Side-chain chemistry of a nanobody against a Limnobacter DUF3253 protein

The site on this DUF3253 domain-containing protein from Limnobacter posed a mixed chemical problem. An extended segment near the N-terminus offered backbone groups for hydrogen bonding and alternated acidic with nonpolar side chains, while a neighboring helical surface set charged and polar groups beside tryptophan and proline. A binder had to cover the nonpolar patches without stranding the polar ones.

Target sequence: MNSADIDLPNAILTLLAQRRAGASICPSEVARQVGGADWRSWMEPVRQAGRQLAQEGRLRVTQKDATLDPTKPWHGAIRFRLPD

Starting nanobody sequence: EVQLVESGGGLVQPGGSLRLSCTTSTSISSLLAMGWYRQAPGKQRELVASILRDGNTYYADSMKGRFTISRDNARNTVFLEMNNLTTEDTAVYYCNALEWINPTKVGRYWGQGTQVTVSS

Predicted starting complex, target first:
Amino acid sequence: MNSADIDLPNAILTLLAQRRAGASICPSEVARQVGGADWRSWMEPVRQAGRQLAQEGRLRVTQKDATLDPTKPWHGAIRFRLPD
Amino acid sequence: EVQLVESGGGLVQPGGSLRLSCTTSTSISSLLAMGWYRQAPGKQRELVASILRDGNTYYADSMKGRFTISRDNARNTVFLEMNNLTTEDTAVYYCNALEWINPTKVGRYWGQGTQVTVSS
Repeated sequence: MNSADIDLPNAILTLLAQRRAGASICPSEVARQVGGADWRSWMEPVRQAGRQLAQEGRLRVTQKDATLDPTKPWHGAIRFRLPD
Repeated sequence: EVQLVESGGGLVQPGGSLRLSCTTSTSISSLLAMGWYRQAPGKQRELVASILRDGNTYYADSMKGRFTISRDNARNTVFLEMNNLTTEDTAVYYCNALEWINPTKVGRYWGQGTQVTVSS
């Protein structure tokens, strides 16, 4: 009992559902929920999970006012949103 | 599955130092992160320090300046150097690791813990 499996796509979508109404979230919000004080360890895996969801059409990843292409490299601050 | 074995705990006087070690069954370079937590009697397990795959380190505020996390990839070992210890540092110290299990899940693994007791 020294391990736990954390489903990051589900964590992202669940948090967005709690916010609803066109809201966006920062990846760090998900990372803090799953990792607490150790949230920085979770940032890279959360960002990769968001990319995977976007590739599946289940999430929109944005930067400033633009929707990012999940198949291309991206850098800097991003936000997660439900699809239109 | 990642197996983690801590060592280096023991009894030390206030002001003293200890070095904890944690050896992994998996190459450290393939892990997302490793870290140390501690749990004192009657308290919740709390983060002490973490070291990420890229080598960046982070510390809980109360450990800042006294504790140093580091790693030796060739030996699959992460270390915690603890200096200027006080009785408030008495706890079981746990090694922790994060790893991709599959494309959708991250596993979080713990060692058995090593006791650190700071007492005069």

Every structure here was computed, and every gain, loss or tie in binding is an estimate rather than a measurement. Residues are numbered sequentially along each chain, without an antibody numbering scheme.

In the starting model, the binder's CDR3 ran along the target's N-terminal segment, with Arg108, Val106 and Thr104 making backbone hydrogen bonds to target Ala4, Ile6 and Leu8, respectively. The binder's Ala33, Leu52 and Leu98 gathered around target Ser41. All mutations were in the binder, and each mutant was built from and compared with the working design, the best one up to that point.

Mutant 1. The mutation p.Tyr109Leu was predicted to leave the binder about as sticky toward the target as before. Tyr109, in CDR3, had rested against the target's Ser3, whereas leucine only grazed Asn2 and Ser3. The ring's contact seemed to matter little in this background, and the starting sequence remained the working design.

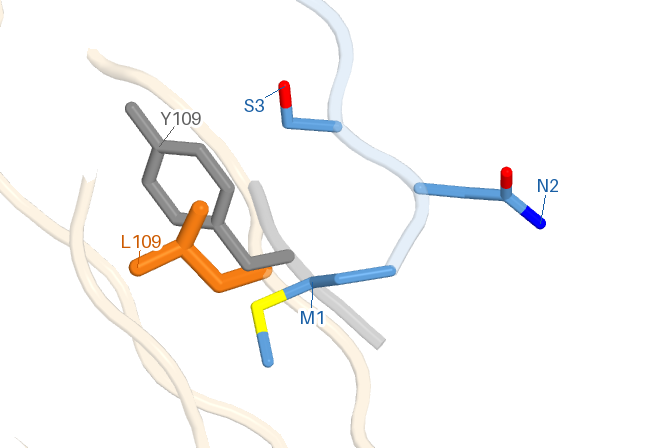
The p.Tyr109Leu site beside target Met1, Asn2 and Ser3, with the old side chain in gray, the new one in orange and target residues in blue. These views use one predicted model apiece and draw its polar contacts as dashes; the text counts only contacts that most of the models share.

Mutant 2. The affinity of p.Glu99Arg was estimated to be higher than that of the working design. Neither side chain at this CDR3 position kept a steady contact with the target, and the binder's Trp110 lost its packing on target Asn2, so the contacts did not explain the gain. Replacing a negative charge with a positive one may have suited an aspartate-rich site at longer range. The mutation was carried forward.

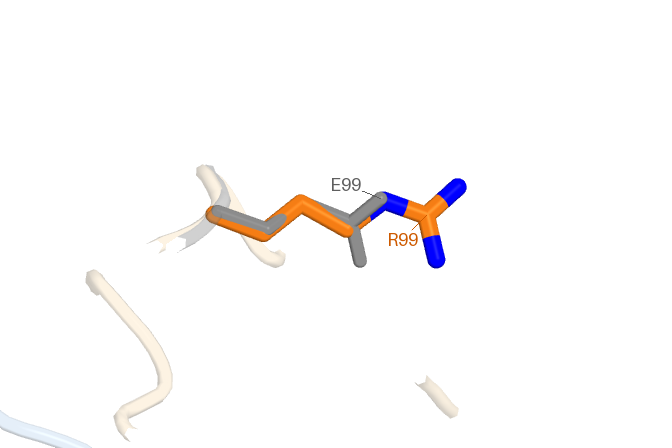
The p.Glu99Arg site, with no target residue near enough to be drawn.

Mutant 3. In terms of predicted binding, p.Asn102Thr with p.Lys105Trp was an improvement over the working design. In CDR3, neither asparagine nor threonine at 102 steadily touched the target. Lys105 had lain against target Ile6 and Asp7; tryptophan kept those contacts, extended to Asp5 and hydrogen-bonded to Asp7. The binder's Thr104 also gained packing on target Ala49 and Gln52. An indole offers both a broad face and a hydrogen-bond donor, which plausibly suited this strand, but the mutations were never separated and neither could be credited alone. Both were kept.

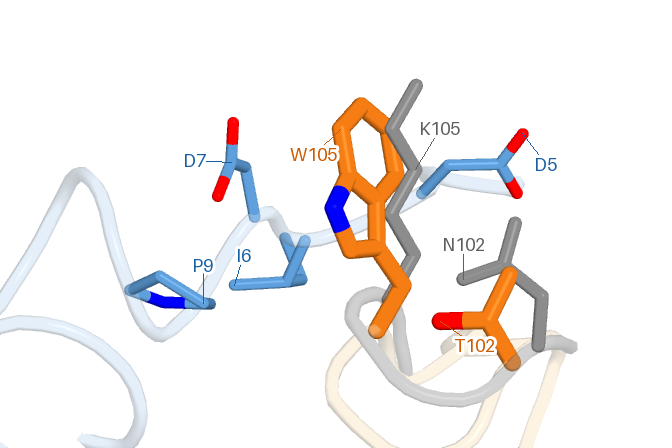
The p.Asn102Thr and p.Lys105Trp sites with target Asp5, Ile6, Asp7 and Pro9.

Mutant 4. Modelled against the target, p.Ser50Tyr showed a large loss in affinity. Ser50, in CDR2, had hydrogen-bonded to target Asp38; tyrosine gave up that bond and leaned on Asp38 and Arg40. Target Asp38 acquired a hydrogen bond from the binder's Tyr37 and a salt bridge with Arg108, but lost contact with Leu47, while Arg108 released the backbone of target Val34. The bulky ring probably disturbed a close polar fit that the new partners could not restore. Ser50 was retained.

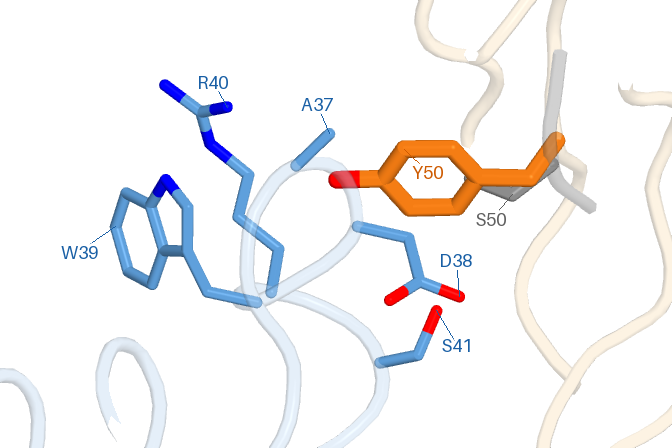
The p.Ser50Tyr site with target residues Ala37 through Ser41.

Mutant 5. The mutation p.Leu52Phe made the modelled binder much less sticky toward the target. Leu52, in CDR2, had sat against target Ser41, and phenylalanine reached Arg40 as well. However, the binder's Ala33 came away from Ser41, and Thr104 from target Ala49. The larger, rigid ring may have propped the surfaces apart, gaining a local contact at the expense of the surrounding fit. It was not adopted.

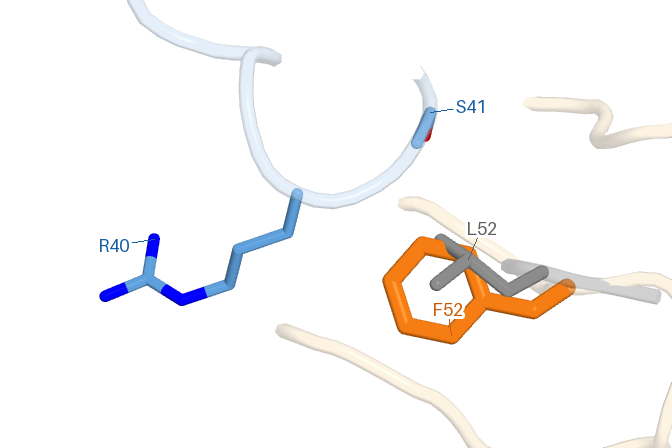
The p.Leu52Phe site with target Arg40 and Ser41.

Mutant 6. With p.Ser50Asp and p.Tyr109Phe together, affinity was estimated to be far lower than that of the working design. Asp50 hydrogen-bonded to target Ser41, but put a negative charge beside Asp38, serine's former partner. Phe109 scarcely reached target Ser3, where tyrosine had packed. Among other shifts, the binder's Trp105 lost its hydrogen bond to target Asp7, and Arg108 lost its backbone bond to Ala4 while gaining a salt bridge with Asp38. Charge repulsion was a plausible cause, although either mutation could have contributed. Both were dropped.

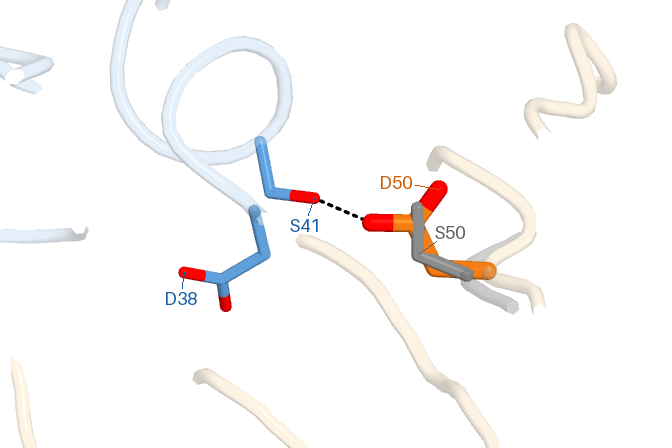
The p.Ser50Asp site with target Asp38 and Ser41.

Mutant 7. For predicted binding, p.Tyr58Asp was neither a gain nor a loss. Tyr58, in CDR2, had packed against target Arg40; aspartate kept that contact and added a salt bridge, and the binder's Tyr37 gained a hydrogen bond to target Asp38. Arginine can partner either a ring or a carboxylate, and the ion pair perhaps only repaid the lost aromatic surface and the cost of shedding water. The working design kept tyrosine.

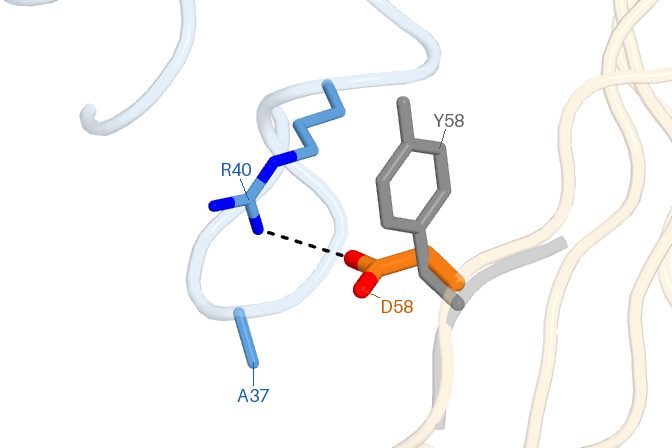
The p.Tyr58Asp site with target Ala37 and Arg40.

Mutant 8. Assessed against the target, p.Ala33Tyr gave a large predicted drop in affinity. Ala33, in CDR1, had set its methyl group against target Ser41. The mutant could not be placed reliably on the target, so its contacts were unknown. Most likely a space that suited alanine could not hold a phenol ring. Alanine stayed.

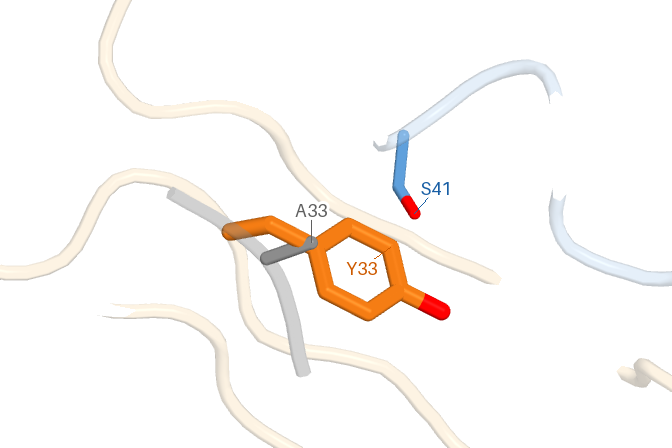
The p.Ala33Tyr site with target Ser41.

Mutant 9. The mutation p.Arg108Ile was expected to make the binder neither more nor less sticky. Isoleucine preserved this CDR3 position's backbone bond to target Ala4, but traded arginine's hydrogen bond to the Val34 backbone for packing on Ile6 and Trp42. Elsewhere, the binder's Tyr37 bonded to target Asp38, Trp100 reached target Leu8, and Thr104 left target Ala49. Nonpolar packing appeared to be a fair exchange for the polar contact, and arginine was retained.

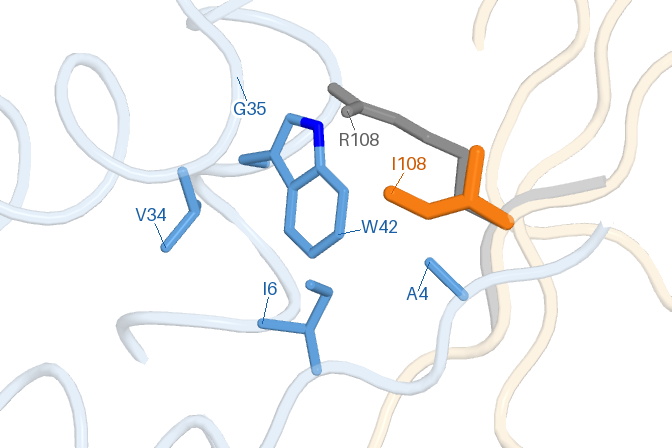
The p.Arg108Ile site with target Ala4, Ile6, Val34, Gly35 and Trp42.

Mutant 10. The affinity of p.Tyr109Leu, now made in the design carrying Arg99, Thr102 and Trp105, was estimated to be far below that of the working design. As in mutant 1, packing on target Ser3 gave way to a glancing contact with Asn2 and Ser3. The binder's Thr104 also left target Ala49, and Arg108 released target Val34, but mutant 9 had lost both contacts without penalty, so they did not explain the drop. Tolerance for leucine apparently depended on the rest of CDR3. Tyrosine was kept.

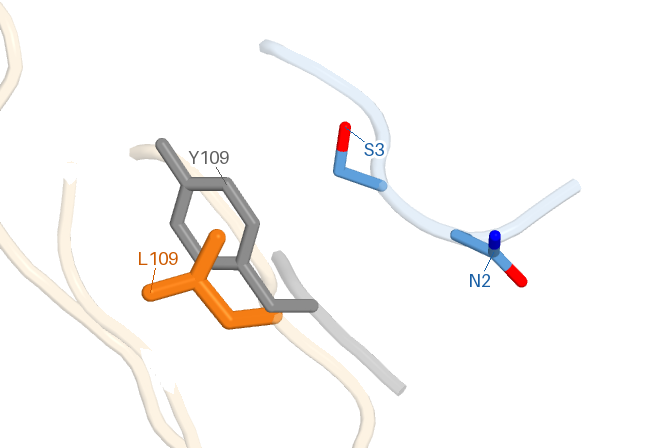
The p.Tyr109Leu site with target Asn2 and Ser3.

Mutant 11. In computed binding, p.Ile101Arg was roughly level with the working design. Ile101, in CDR3, had lain against target Asp5, and arginine kept that contact while forming a salt bridge to it. As at position 58, an added ion pair brought no clear benefit, perhaps because water already satisfied the charges well. The mutation was not carried forward.

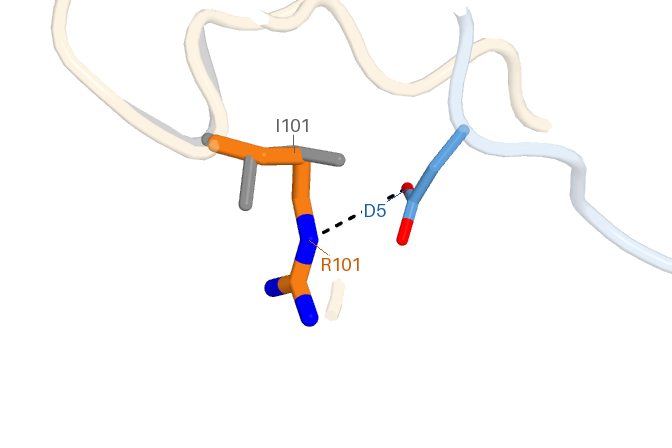
The p.Ile101Arg site with target Asp5.

Mutant 12. Modelled with the target, p.Arg108Met showed essentially no change in affinity. Methionine kept the backbone bond to target Ala4 and lost the hydrogen bond to Val34, while the binder's Trp110 slipped off target Met1. Together with mutant 9, this suggested that position 108 contributed mainly through its backbone, which arginine, isoleucine and methionine all supplied. The working design was unchanged.

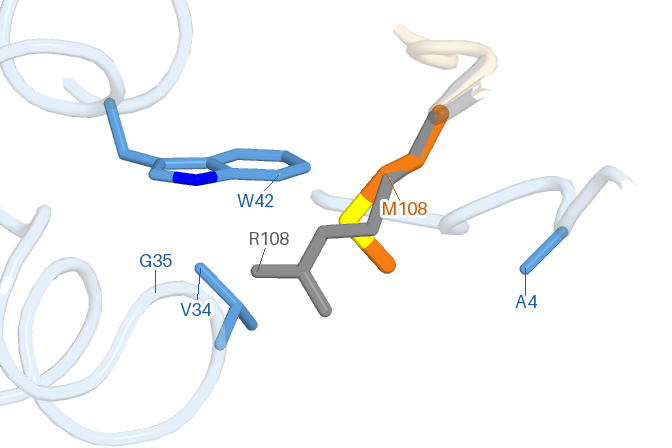
The p.Arg108Met site with target Ala4, Val34, Gly35 and Trp42.

Mutant 13. The mutation p.Pro103Arg was predicted to make the binder stickier toward the target. Pro103, in CDR3, had only brushed target Gln48, whereas arginine hydrogen-bonded to Gln52. A long side chain with donors at its tip could reach a helical amide that proline could not, which probably helped; removing proline's backbone constraint may also have played a part. This mutant became the working design.

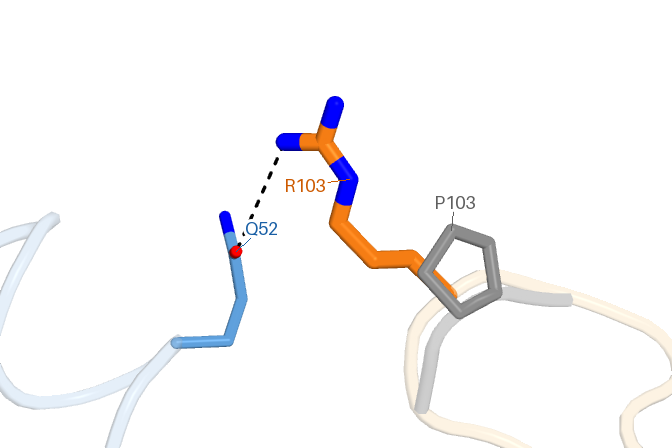
The p.Pro103Arg site with target Gln52.

Mutant 14. The estimated affinity of p.Arg53Leu was close to that of the working design. Arg53, in CDR2, had formed a salt bridge with target Glu44, and leucine made no lasting contact in its place. The bridge therefore seemed to contribute little net energy, as is common for ion pairs open to water. Arginine nevertheless stayed.

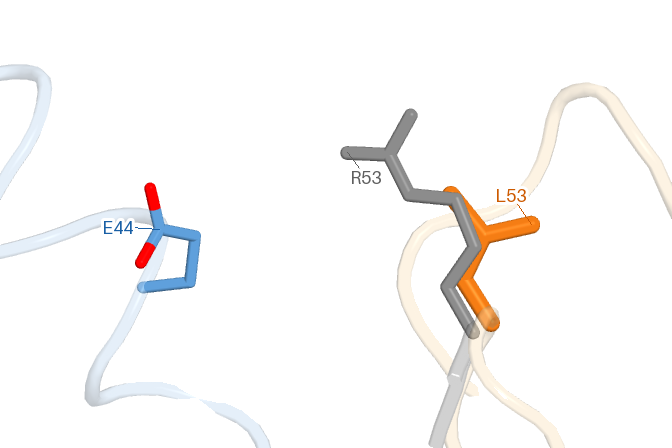
The p.Arg53Leu site with target Glu44.

Mutant 15. For predicted binding, p.Ser50Asn with p.Leu52Phe was a long step backward. Ser50 had bonded to target Asp38 and Leu52 had covered Ser41, but the double mutant yielded no trustworthy arrangement from which to read new contacts. Enlarging both CDR2 residues may have crowded this patch. Because phenylalanine alone had already fared badly, asparagine's own effect remained unknown. Neither was kept.

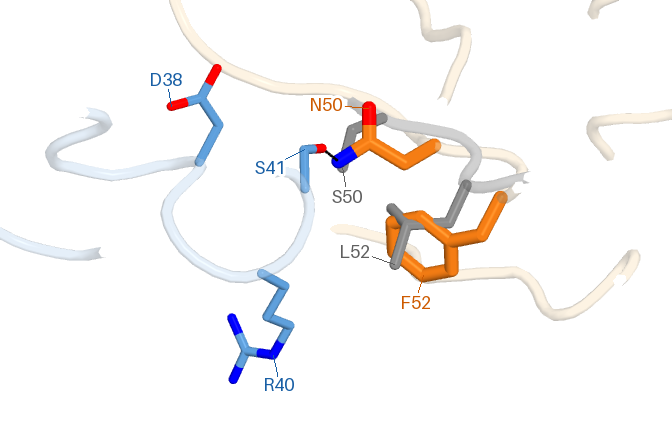
The p.Ser50Asn and p.Leu52Phe sites with target Asp38, Arg40 and Ser41.

Mutant 16. Evaluated against the target, p.Leu98Tyr gave a large computed loss in affinity. Leu98, in CDR3, had nestled against target Ser41 and Trp42, and the mutant's binding position was too uncertain to interpret. A longer, rigid side chain with a hydroxyl tip presumably fitted poorly where compact leucine had sat. Leucine was retained.

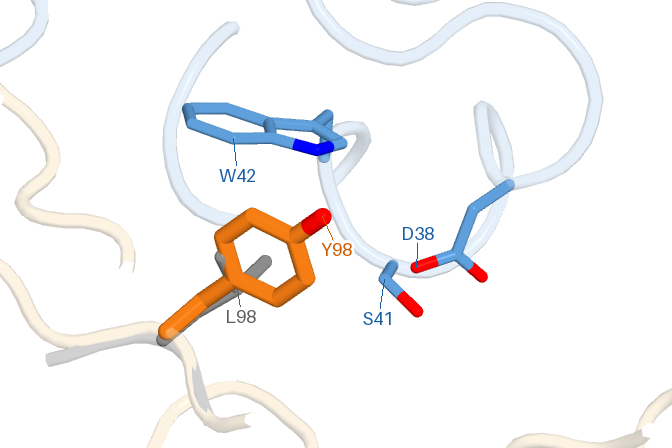
The p.Leu98Tyr site, laid onto the earlier design's pose, with target Asp38, Ser41 and Trp42.

The best design overall was mutant 13, carrying p.Glu99Arg, p.Asn102Thr, p.Pro103Arg and p.Lys105Trp, all in CDR3. It was predicted to bind far better than the starting nanobody, and its interface was modelled with confidence.

Final sequence: EVQLVESGGGLVQPGGSLRLSCTTSTSISSLLAMGWYRQAPGKQRELVASILRDGNTYYADSMKGRFTISRDNARNTVFLEMNNLTTEDTAVYYCNALRWITRTWVGRYWGQGTQVTVSS

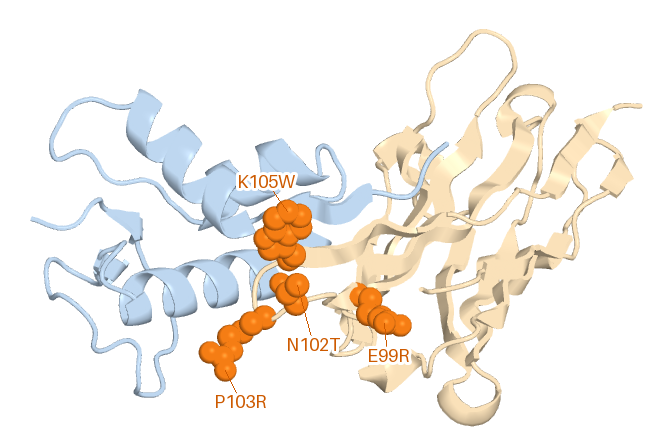
The whole final complex, with the target in pale blue, the binder in pale orange and side chains that differ from the start as orange spheres.

The predictions favored a close, compact fit around the target's Asp38, Ser41 and Trp42: a small hydroxyl at binder position 50, alanine at 33, and leucine at 52 and 98. Aromatic replacements at any of these positions were strongly disfavored. An acid at 50 also looked best avoided, although it was tried only in a pair.

Along the target's N-terminal strand, the favored arrangement kept backbone pairing through binder Val106 and Arg108, with Val106 and Trp100 also packing against the helical surfaces. Tyrosine was the safer choice at 109 once CDR3 had changed. The predicted gains came with arginine in place of glutamate at 99, a long hydrogen-bond donor at 103 facing target Gln52, and tryptophan at 105 over target Asp5 to Asp7, introduced together with Thr102. Binder positions 53, 58, 101 and 108 accepted the alternatives tried, and adding or removing a salt bridge at the first three made little predicted difference.